# Editing a nanobody against a bacterial O-acetyl-ADP-ribose deacetylase

How does a binder grip a surface that offers so much backbone and so few large side chains? This site on a bacterial O-acetyl-ADP-ribose deacetylase is built around loops rich in glycine, alanine and serine, flanked by helices bearing both hydrophobic and charged groups.

Target sequence: MALSIIYGDITKVKADAIVNAANSSLLGGGGVDGAIHKAAGKELLNECLTLNGCKTGEAKITKGYNLPSKYVIHTVGPVWTKGSKAEMKMLKNCYINSLILAKEYNCKHVVFPLISSGAYGCPKNIALEIAQDTIEEFLSKNDMEVQIILYN

Starting nanobody (VHH): QVQLVESGGGVVQAGGSLRLSCAASGSTKDITTMAWYRQAPGNVRRLVAAINVEYDLINYEDSVRGRFTISRDNAENTVSLQMNSLKPEDTAIYYCNVPLGGGPFGPEKQSWGQGTQVTVSS

Folding the sequences together gives this model.
Amino acid sequence: MALSIIYGDITKVKADAIVNAANSSLLGGGGVDGAIHKAAGKELLNECLTLNGCKTGEAKITKGYNLPSKYVIHTVGPVWTKGSKAEMKMLKNCYINSLILAKEYNCKHVVFPLISSGAYGCPKNIALEIAQDTIEEFLSKNDMEVQIILYN
Amino acid sequence: QVQLVESGGGVVQAGGSLRLSCAASGSTKDITTMAWYRQAPGNVRRLVAAINVEYDLINYEDSVRGRFTISRDNAENTVSLQMNSLKPEDTAIYYCNVPLGGGPFGPEKQSWGQGTQVTVSS
Repeated sequence: MALSIIYGDITKVKADAIVNAANSSLLGGGGVDGAIHKAAGKELLNECLTLNGCKTGEAKITKGYNLPSKYVIHTVGPVWTKGSKAEMKMLKNCYINSLILAKEYNCKHVVFPLISSGAYGCPKNIALEIAQDTIEEFLSKNDMEVQIILYN
Repeated sequence: QVQLVESGGGVVQAGGSLRLSCAASGSTKDITTMAWYRQAPGNVRRLVAAINVEYDLINYEDSVRGRFTISRDNAENTVSLQMNSLKPEDTAIYYCNVPLGGGPFGPEKQSWGQGTQVTVSS
């Protein structure tokens, strides 16, 4: 029960934390980021403002507000072009840094989207492989339930 | 789809100023955030400044805070970046953007401008 794949809408998942594939401004936008802000309500945006953005590969944590999850972990994936070493490293760091924050906040159940997929251009198979490999390495040393949620 | 056109780039000496402008056209009614990013050679594209136009919230990258000012002309769907006290490390291609998150849902591609070069000589 360490890592599993589910299908659905991340904004409706009950978890200790859900991960937002955010943009660097943390001021909202489109895609999954827009859906999370819409479901959480305006207070999420107010807290995100106090964080002063988030650099690519980094992660920051907020309350979940009107989401069923207790927390939202905001992470910024690279815009994927050729899959360079820098892009690969930053995408791996999104998972690592999000899981470190989840552990610091005593999260036992964490749900991820495929970071850098969709509008950021990482092919689904590559994004999934990086997610699974990085999460499985973390779970070899830590006790947590992690799910990757895929869009139908 | 949103189309974005940047202008105002150029060559300037350190300590100088430039004003970038970005005009948005097309499907602009749902835009909630407009942003400037920059990319120096060999680096990833990084946020410079963003404005959430629904709530007038502004965020600046730390290295430009106090030197750069983002503003929007609501009547023309134009966002501007006033860049003062320019430094050689500000040399980059500057891109206008309507940000999306880096995951599923929504449009398959982000809306970027073509980019405008800013070169700051010492």

All structures and changes in binding described here are computed predictions, not measurements. Residues are numbered sequentially along each chain, without an antibody numbering scheme. Each step edits the incumbent, the best design so far, and is compared with it.

## Step 1: L57I

Binder L57, in CDR2, rests against the target's helical L45 and L49. What happens with isoleucine there?

Prediction: The edit is tolerated, with essentially no change, and the incumbent stays. I57 touches the same leucines, so a similarly sized hydrophobe seems to serve in this setting.

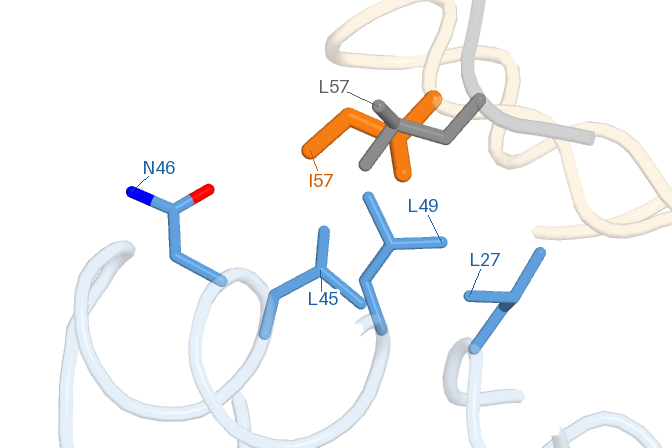
L57I near target L45 and L49, with the old side chain gray, the new one orange and target residues blue. The close-ups each come from a single predicted structure, whose polar contacts are dashed; only those that persist from model to model count as bonds in the text.

## Step 2: G101R

Binder G101, in CDR3, makes a main-chain hydrogen bond with target G30. How does arginine fare?

Prediction: It scores below the incumbent and is dropped. No reliable binding geometry emerges, perhaps because a long, charged side chain cannot fit where the backbones meet.

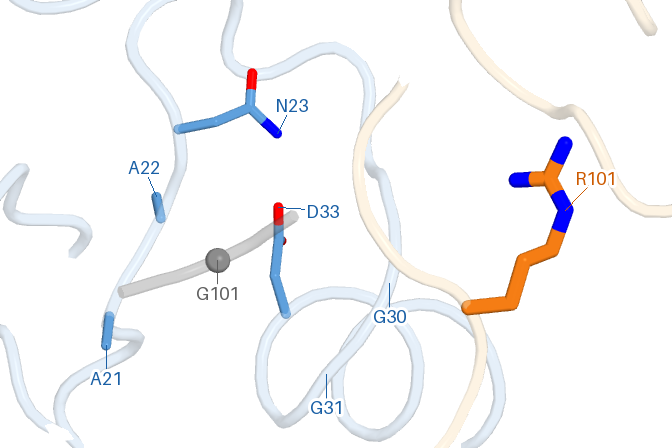
G101R laid onto the earlier pose, near target N23, G30 and D33.

## Step 3: Y55N

Binder Y55, in CDR2, lies against target K42 and L45. What does asparagine do in its place?

Prediction: Y55N is expected to hurt badly and is discarded. The model cannot place the variant with confidence. A small amide probably cannot cover the leucine and the lysine's hydrocarbon stem as a ring does.

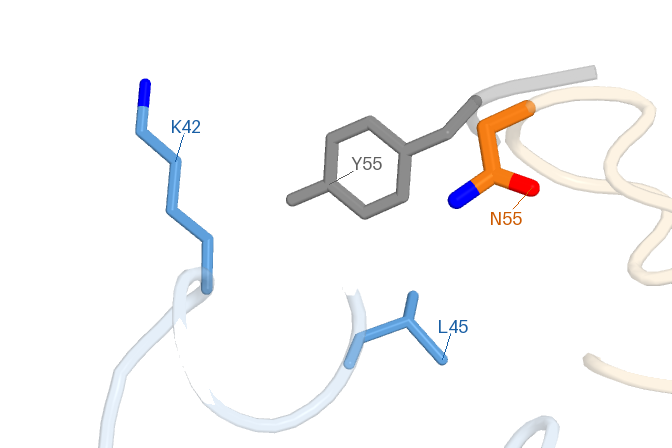
Y55N beside target K42 and L45.

## Step 4: E108L

Binder E108, in CDR3, only grazes target G118 and A119. What follows from changing it to leucine?

Prediction: The variant is far inferior by the score, so the incumbent stands. Its placement is uncertain. Such light contacts do not explain the drop, though the position may need a polar group.

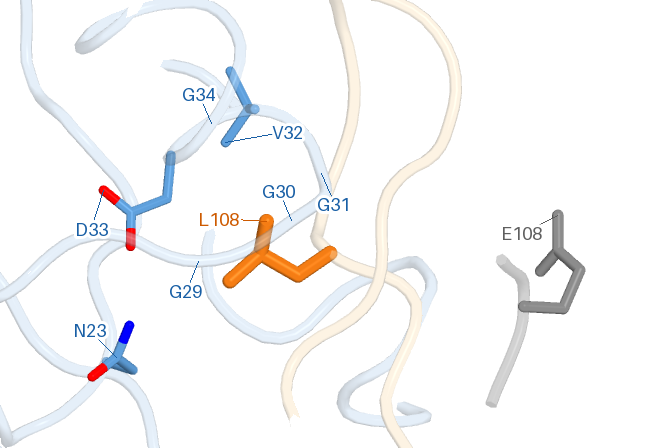
E108L laid onto the earlier pose, near target N23 and the G29 to G34 stretch.

## Step 5: L100I

Binder L100, in CDR3, contacts target G30 and A119, and its backbone hydrogen-bonds to target Y120. How does isoleucine compare?

Prediction: It scores about level and is not adopted. The binder shifts, leaving I100 just brushing target G30 and G31. Binder G101 and G102 lose backbone bonds to target G30 and A21, while framework Y37 gains a hydrogen bond to target Y120. Gains and losses may cancel.

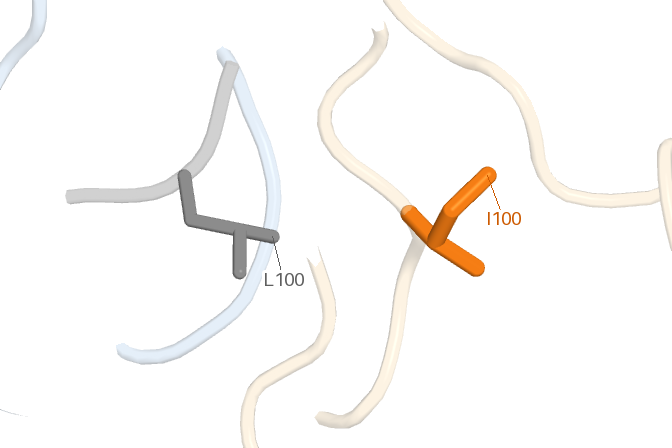
L100I with the old binder laid onto the new pose, and no target residue close enough to draw.

## Step 6: E108V

Binder E108 still sits at the fringe of target G118 and A119. What about the smaller, branched valine?

Prediction: E108V is predicted to be severely damaging and is set aside. Again no dependable pose results. Since both leucine and valine fare poorly, lost polarity is a likelier cause than size.

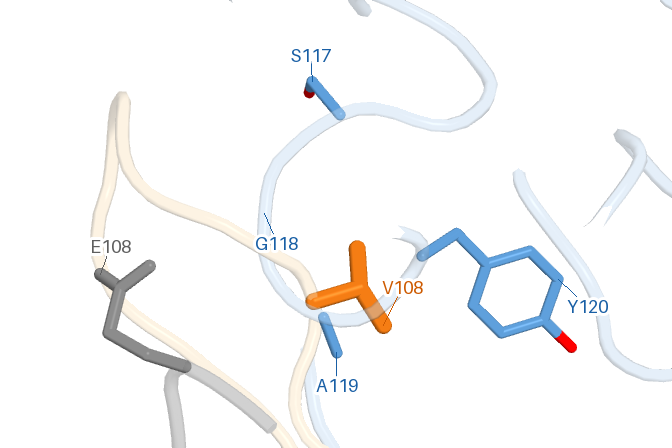
E108V laid onto the earlier pose, beside target S117 to Y120.

## Step 7: T32V

Binder T32, in CDR1, makes faint contact with target G29. What if its hydroxyl becomes a methyl, giving valine?

Prediction: T32V is expected to help, and it joins the incumbent. Binder V32 settles against target G28 and G29. Glycines leave flat peptide surfaces exposed, which a small hydrophobe can plausibly cover without the cost of stripping water from a hydroxyl.

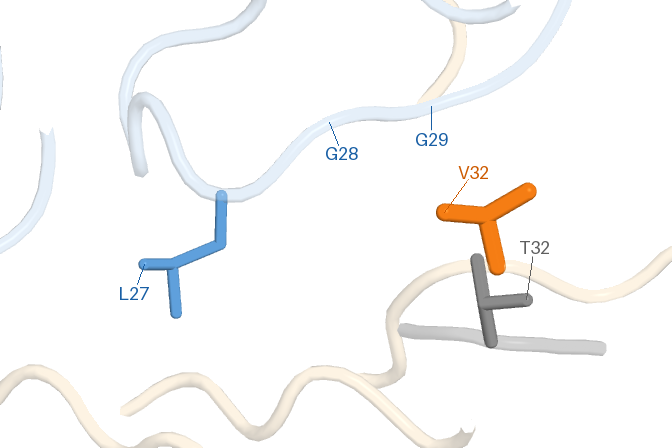
T32V beside target L27, G28 and G29.

## Step 8: F105E

Binder F105, in CDR3, nestles among target G31, V32, A35 and Y151. What is the effect of glutamate?

Prediction: The edit is inferior by the score and is not kept. The pose moves, and E105 lies close to target D9. Trading aromatic packing for neighbouring negative charges is the likely cost.

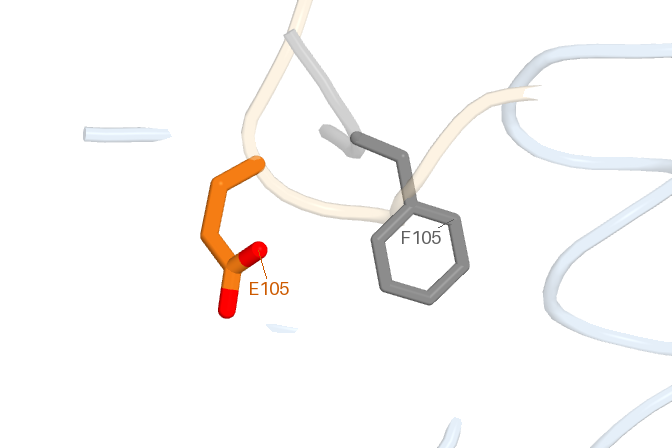
F105E with the old binder laid onto the new pose, and no target residue near enough to show.

## Step 9: L57I

Binder L57 still meets target L45 and L49. How does isoleucine fare now that the incumbent carries T32V?

Prediction: This time it scores below the incumbent, and leucine stays. I57 keeps target L49 but loses L45, and binder N59 loses contact with target L27. Isoleucine's fit may be sensitive to small changes in seating, though the contacts do not show why T32V would matter.

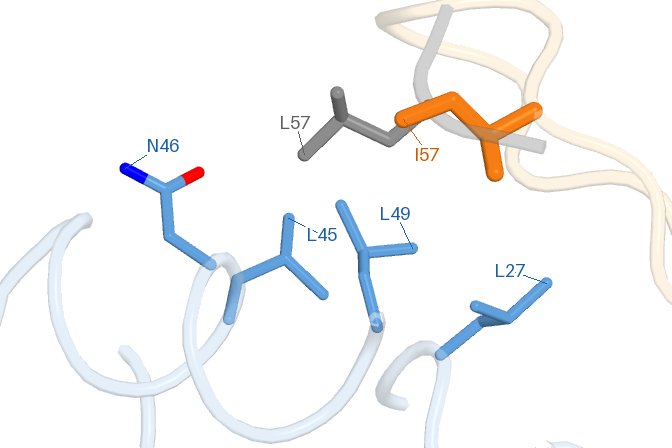
L57I near target L27, L45, N46 and L49.

## Step 10: G103S

Binder G103, in CDR3, lightly touches target V32 and S117 to A119. What does serine bring?

Prediction: G103S is expected to hurt and is left behind. The binder shifts, with S103 skimming target G31 and Y151, and backbone bonds from binder L100 and G101 disappear. The loop may rely on glycine's flexibility or small size here.

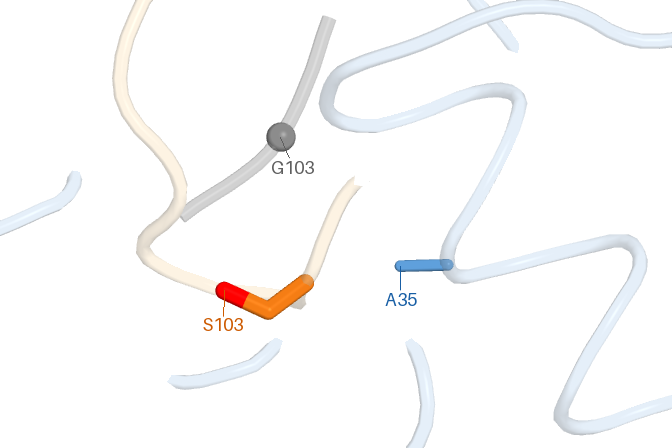
G103S with the old binder laid onto the new pose, near target A35.

## Step 11: Y55E

Binder Y55 covers target K42 and L45. How does glutamate perform beside that lysine?

Prediction: It scores far below the incumbent and is rejected. With no trustworthy pose, there is no evidence of a salt bridge. As with asparagine, losing the ring's broad surface probably dominates.

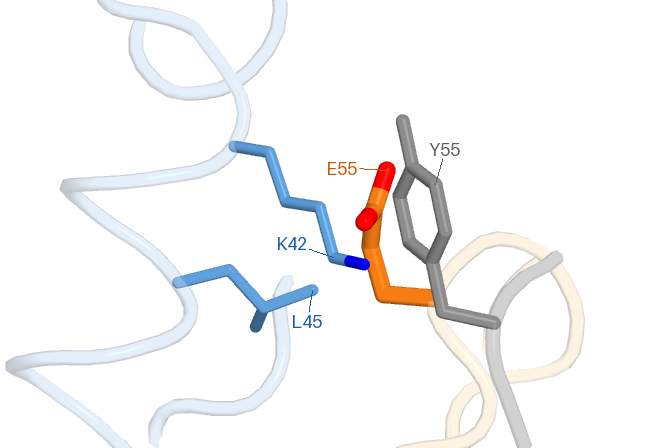
Y55E laid onto the earlier pose, beside target K42 and L45.

## Step 12: I51L

Binder I51, in CDR2, has only a glancing contact with target L27. What changes with leucine?

Prediction: The edit is predicted to be damaging, so isoleucine remains. L51 makes no consistent target contact. Binder V32 loses target G28, and binder T33 loses its hydrogen bond to target L27, suggesting that I51 helps position CDR1.

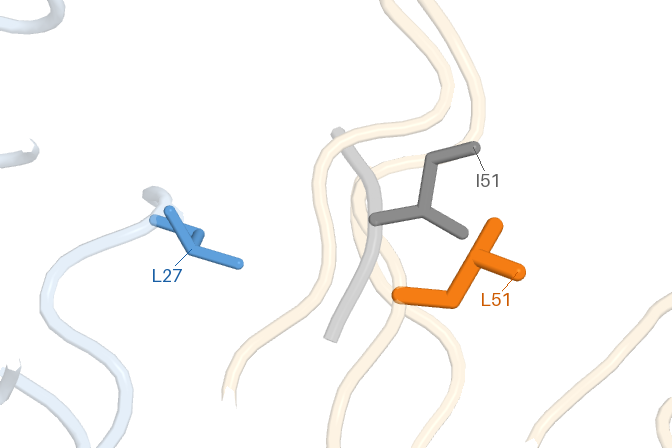
I51L beside target L27.

## Step 13: P104K

Binder P104, in CDR3, leans on target Y151. What happens with lysine?

Prediction: P104K is far inferior by the score and goes no further. The model finds no convincing arrangement. Proline restricts the backbone, so a flexible lysine may cost both loop shape and ring contact.

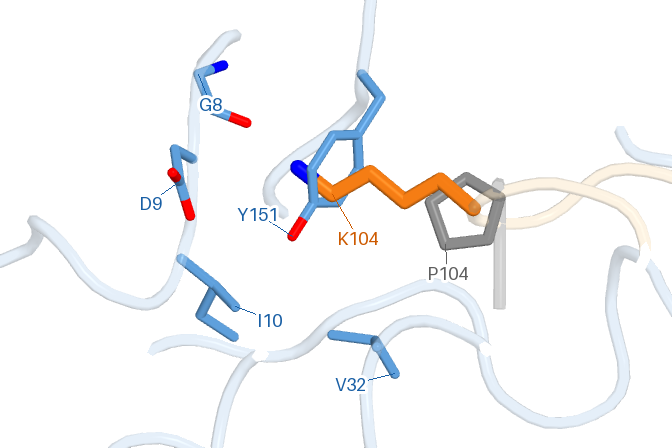
P104K laid onto the earlier pose, near target D9, V32 and Y151.

## Step 14: E108Q

In the incumbent, binder E108 just brushes target A119. How does its neutral amide counterpart compare?

Prediction: E108Q is predicted to be advantageous and is carried forward alongside T32V. Q108 rests against target G30 and hydrogen-bonds to its backbone, while binder L100 gives up target A119 and Y120. Glutamine stays polar, unlike leucine or valine, and can donate hydrogen bonds without a charge to bury, which probably suits this loop.

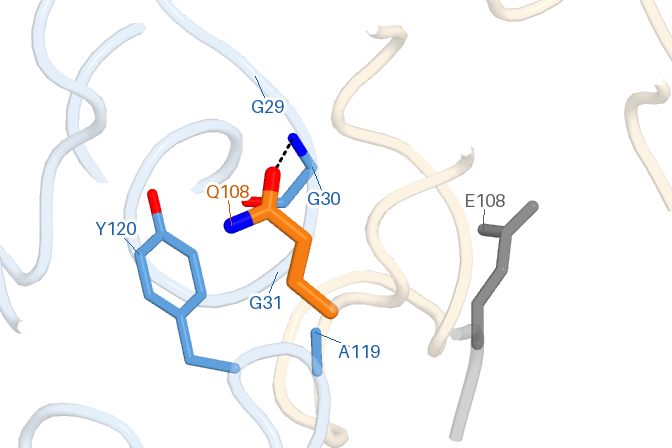
E108Q with the old binder laid onto the new pose, near target G29 to G31, A119 and Y120.

## Step 15: G106E

Binder G106, in CDR3, makes marginal contact with target G31 and Y151. What does glutamate do here?

Prediction: The variant is far superior by the score and becomes the incumbent. E106 forms a main-chain hydrogen bond with target V32. Because that bond uses no side-chain atoms, the gain may reflect a better loop conformation more than the added charge.

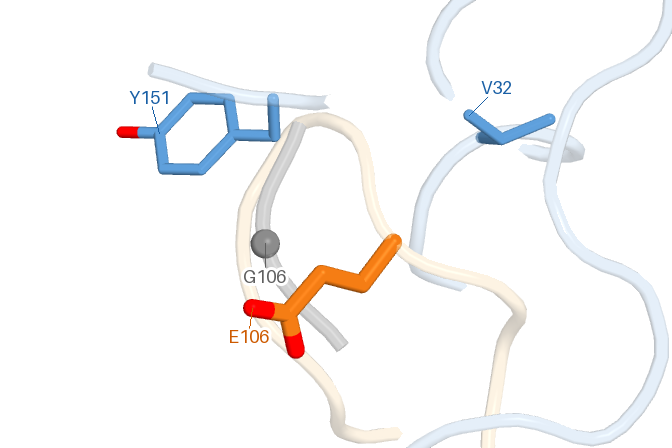
G106E near target V32 and Y151.

## The resulting design

The best design, T32V+G106E+E108Q, scores far above the start, and its interface is modelled with confidence.

Final sequence: QVQLVESGGGVVQAGGSLRLSCAASGSTKDIVTMAWYRQAPGNVRRLVAAINVEYDLINYEDSVRGRFTISRDNAENTVSLQMNSLKPEDTAIYYCNVPLGGGPFEPQKQSWGQGTQVTVSS

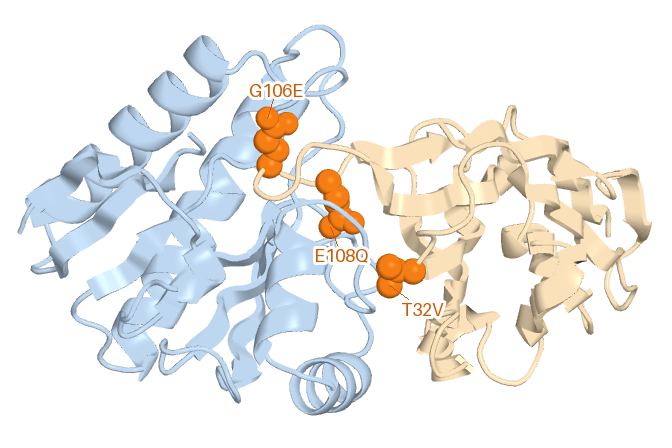
The whole final complex, with the target pale blue, the binder pale orange and side chains that differ from the start as orange spheres.

## What does this target want from a binder?

The predictions favor hydrogen bonds to the target's exposed backbone. In the final model, binder T33, N52 and N59 supply these along target S25 to G28, binder P99 pairs with target G30, and binder E106 with target V32. A neutral amide is preferred at binder 108, where glutamine now bonds to target A21, N23, G30 and D33.

Around these bonds, the predictions favor well-fitted nonpolar surfaces: a small hydrophobe at binder 32 over target G28 and G29, an aromatic ring at 55 against target K42 and L45, leucine at 57 against target L45 and L49, and phenylalanine at 105 beside target A35 and Y151.

On the binder, they argue against smaller polar replacements for Y55, aliphatic residues at 108, an acid at 105 near target D9, and disturbing I51, G101, G103 or P104, which probably shape the loops.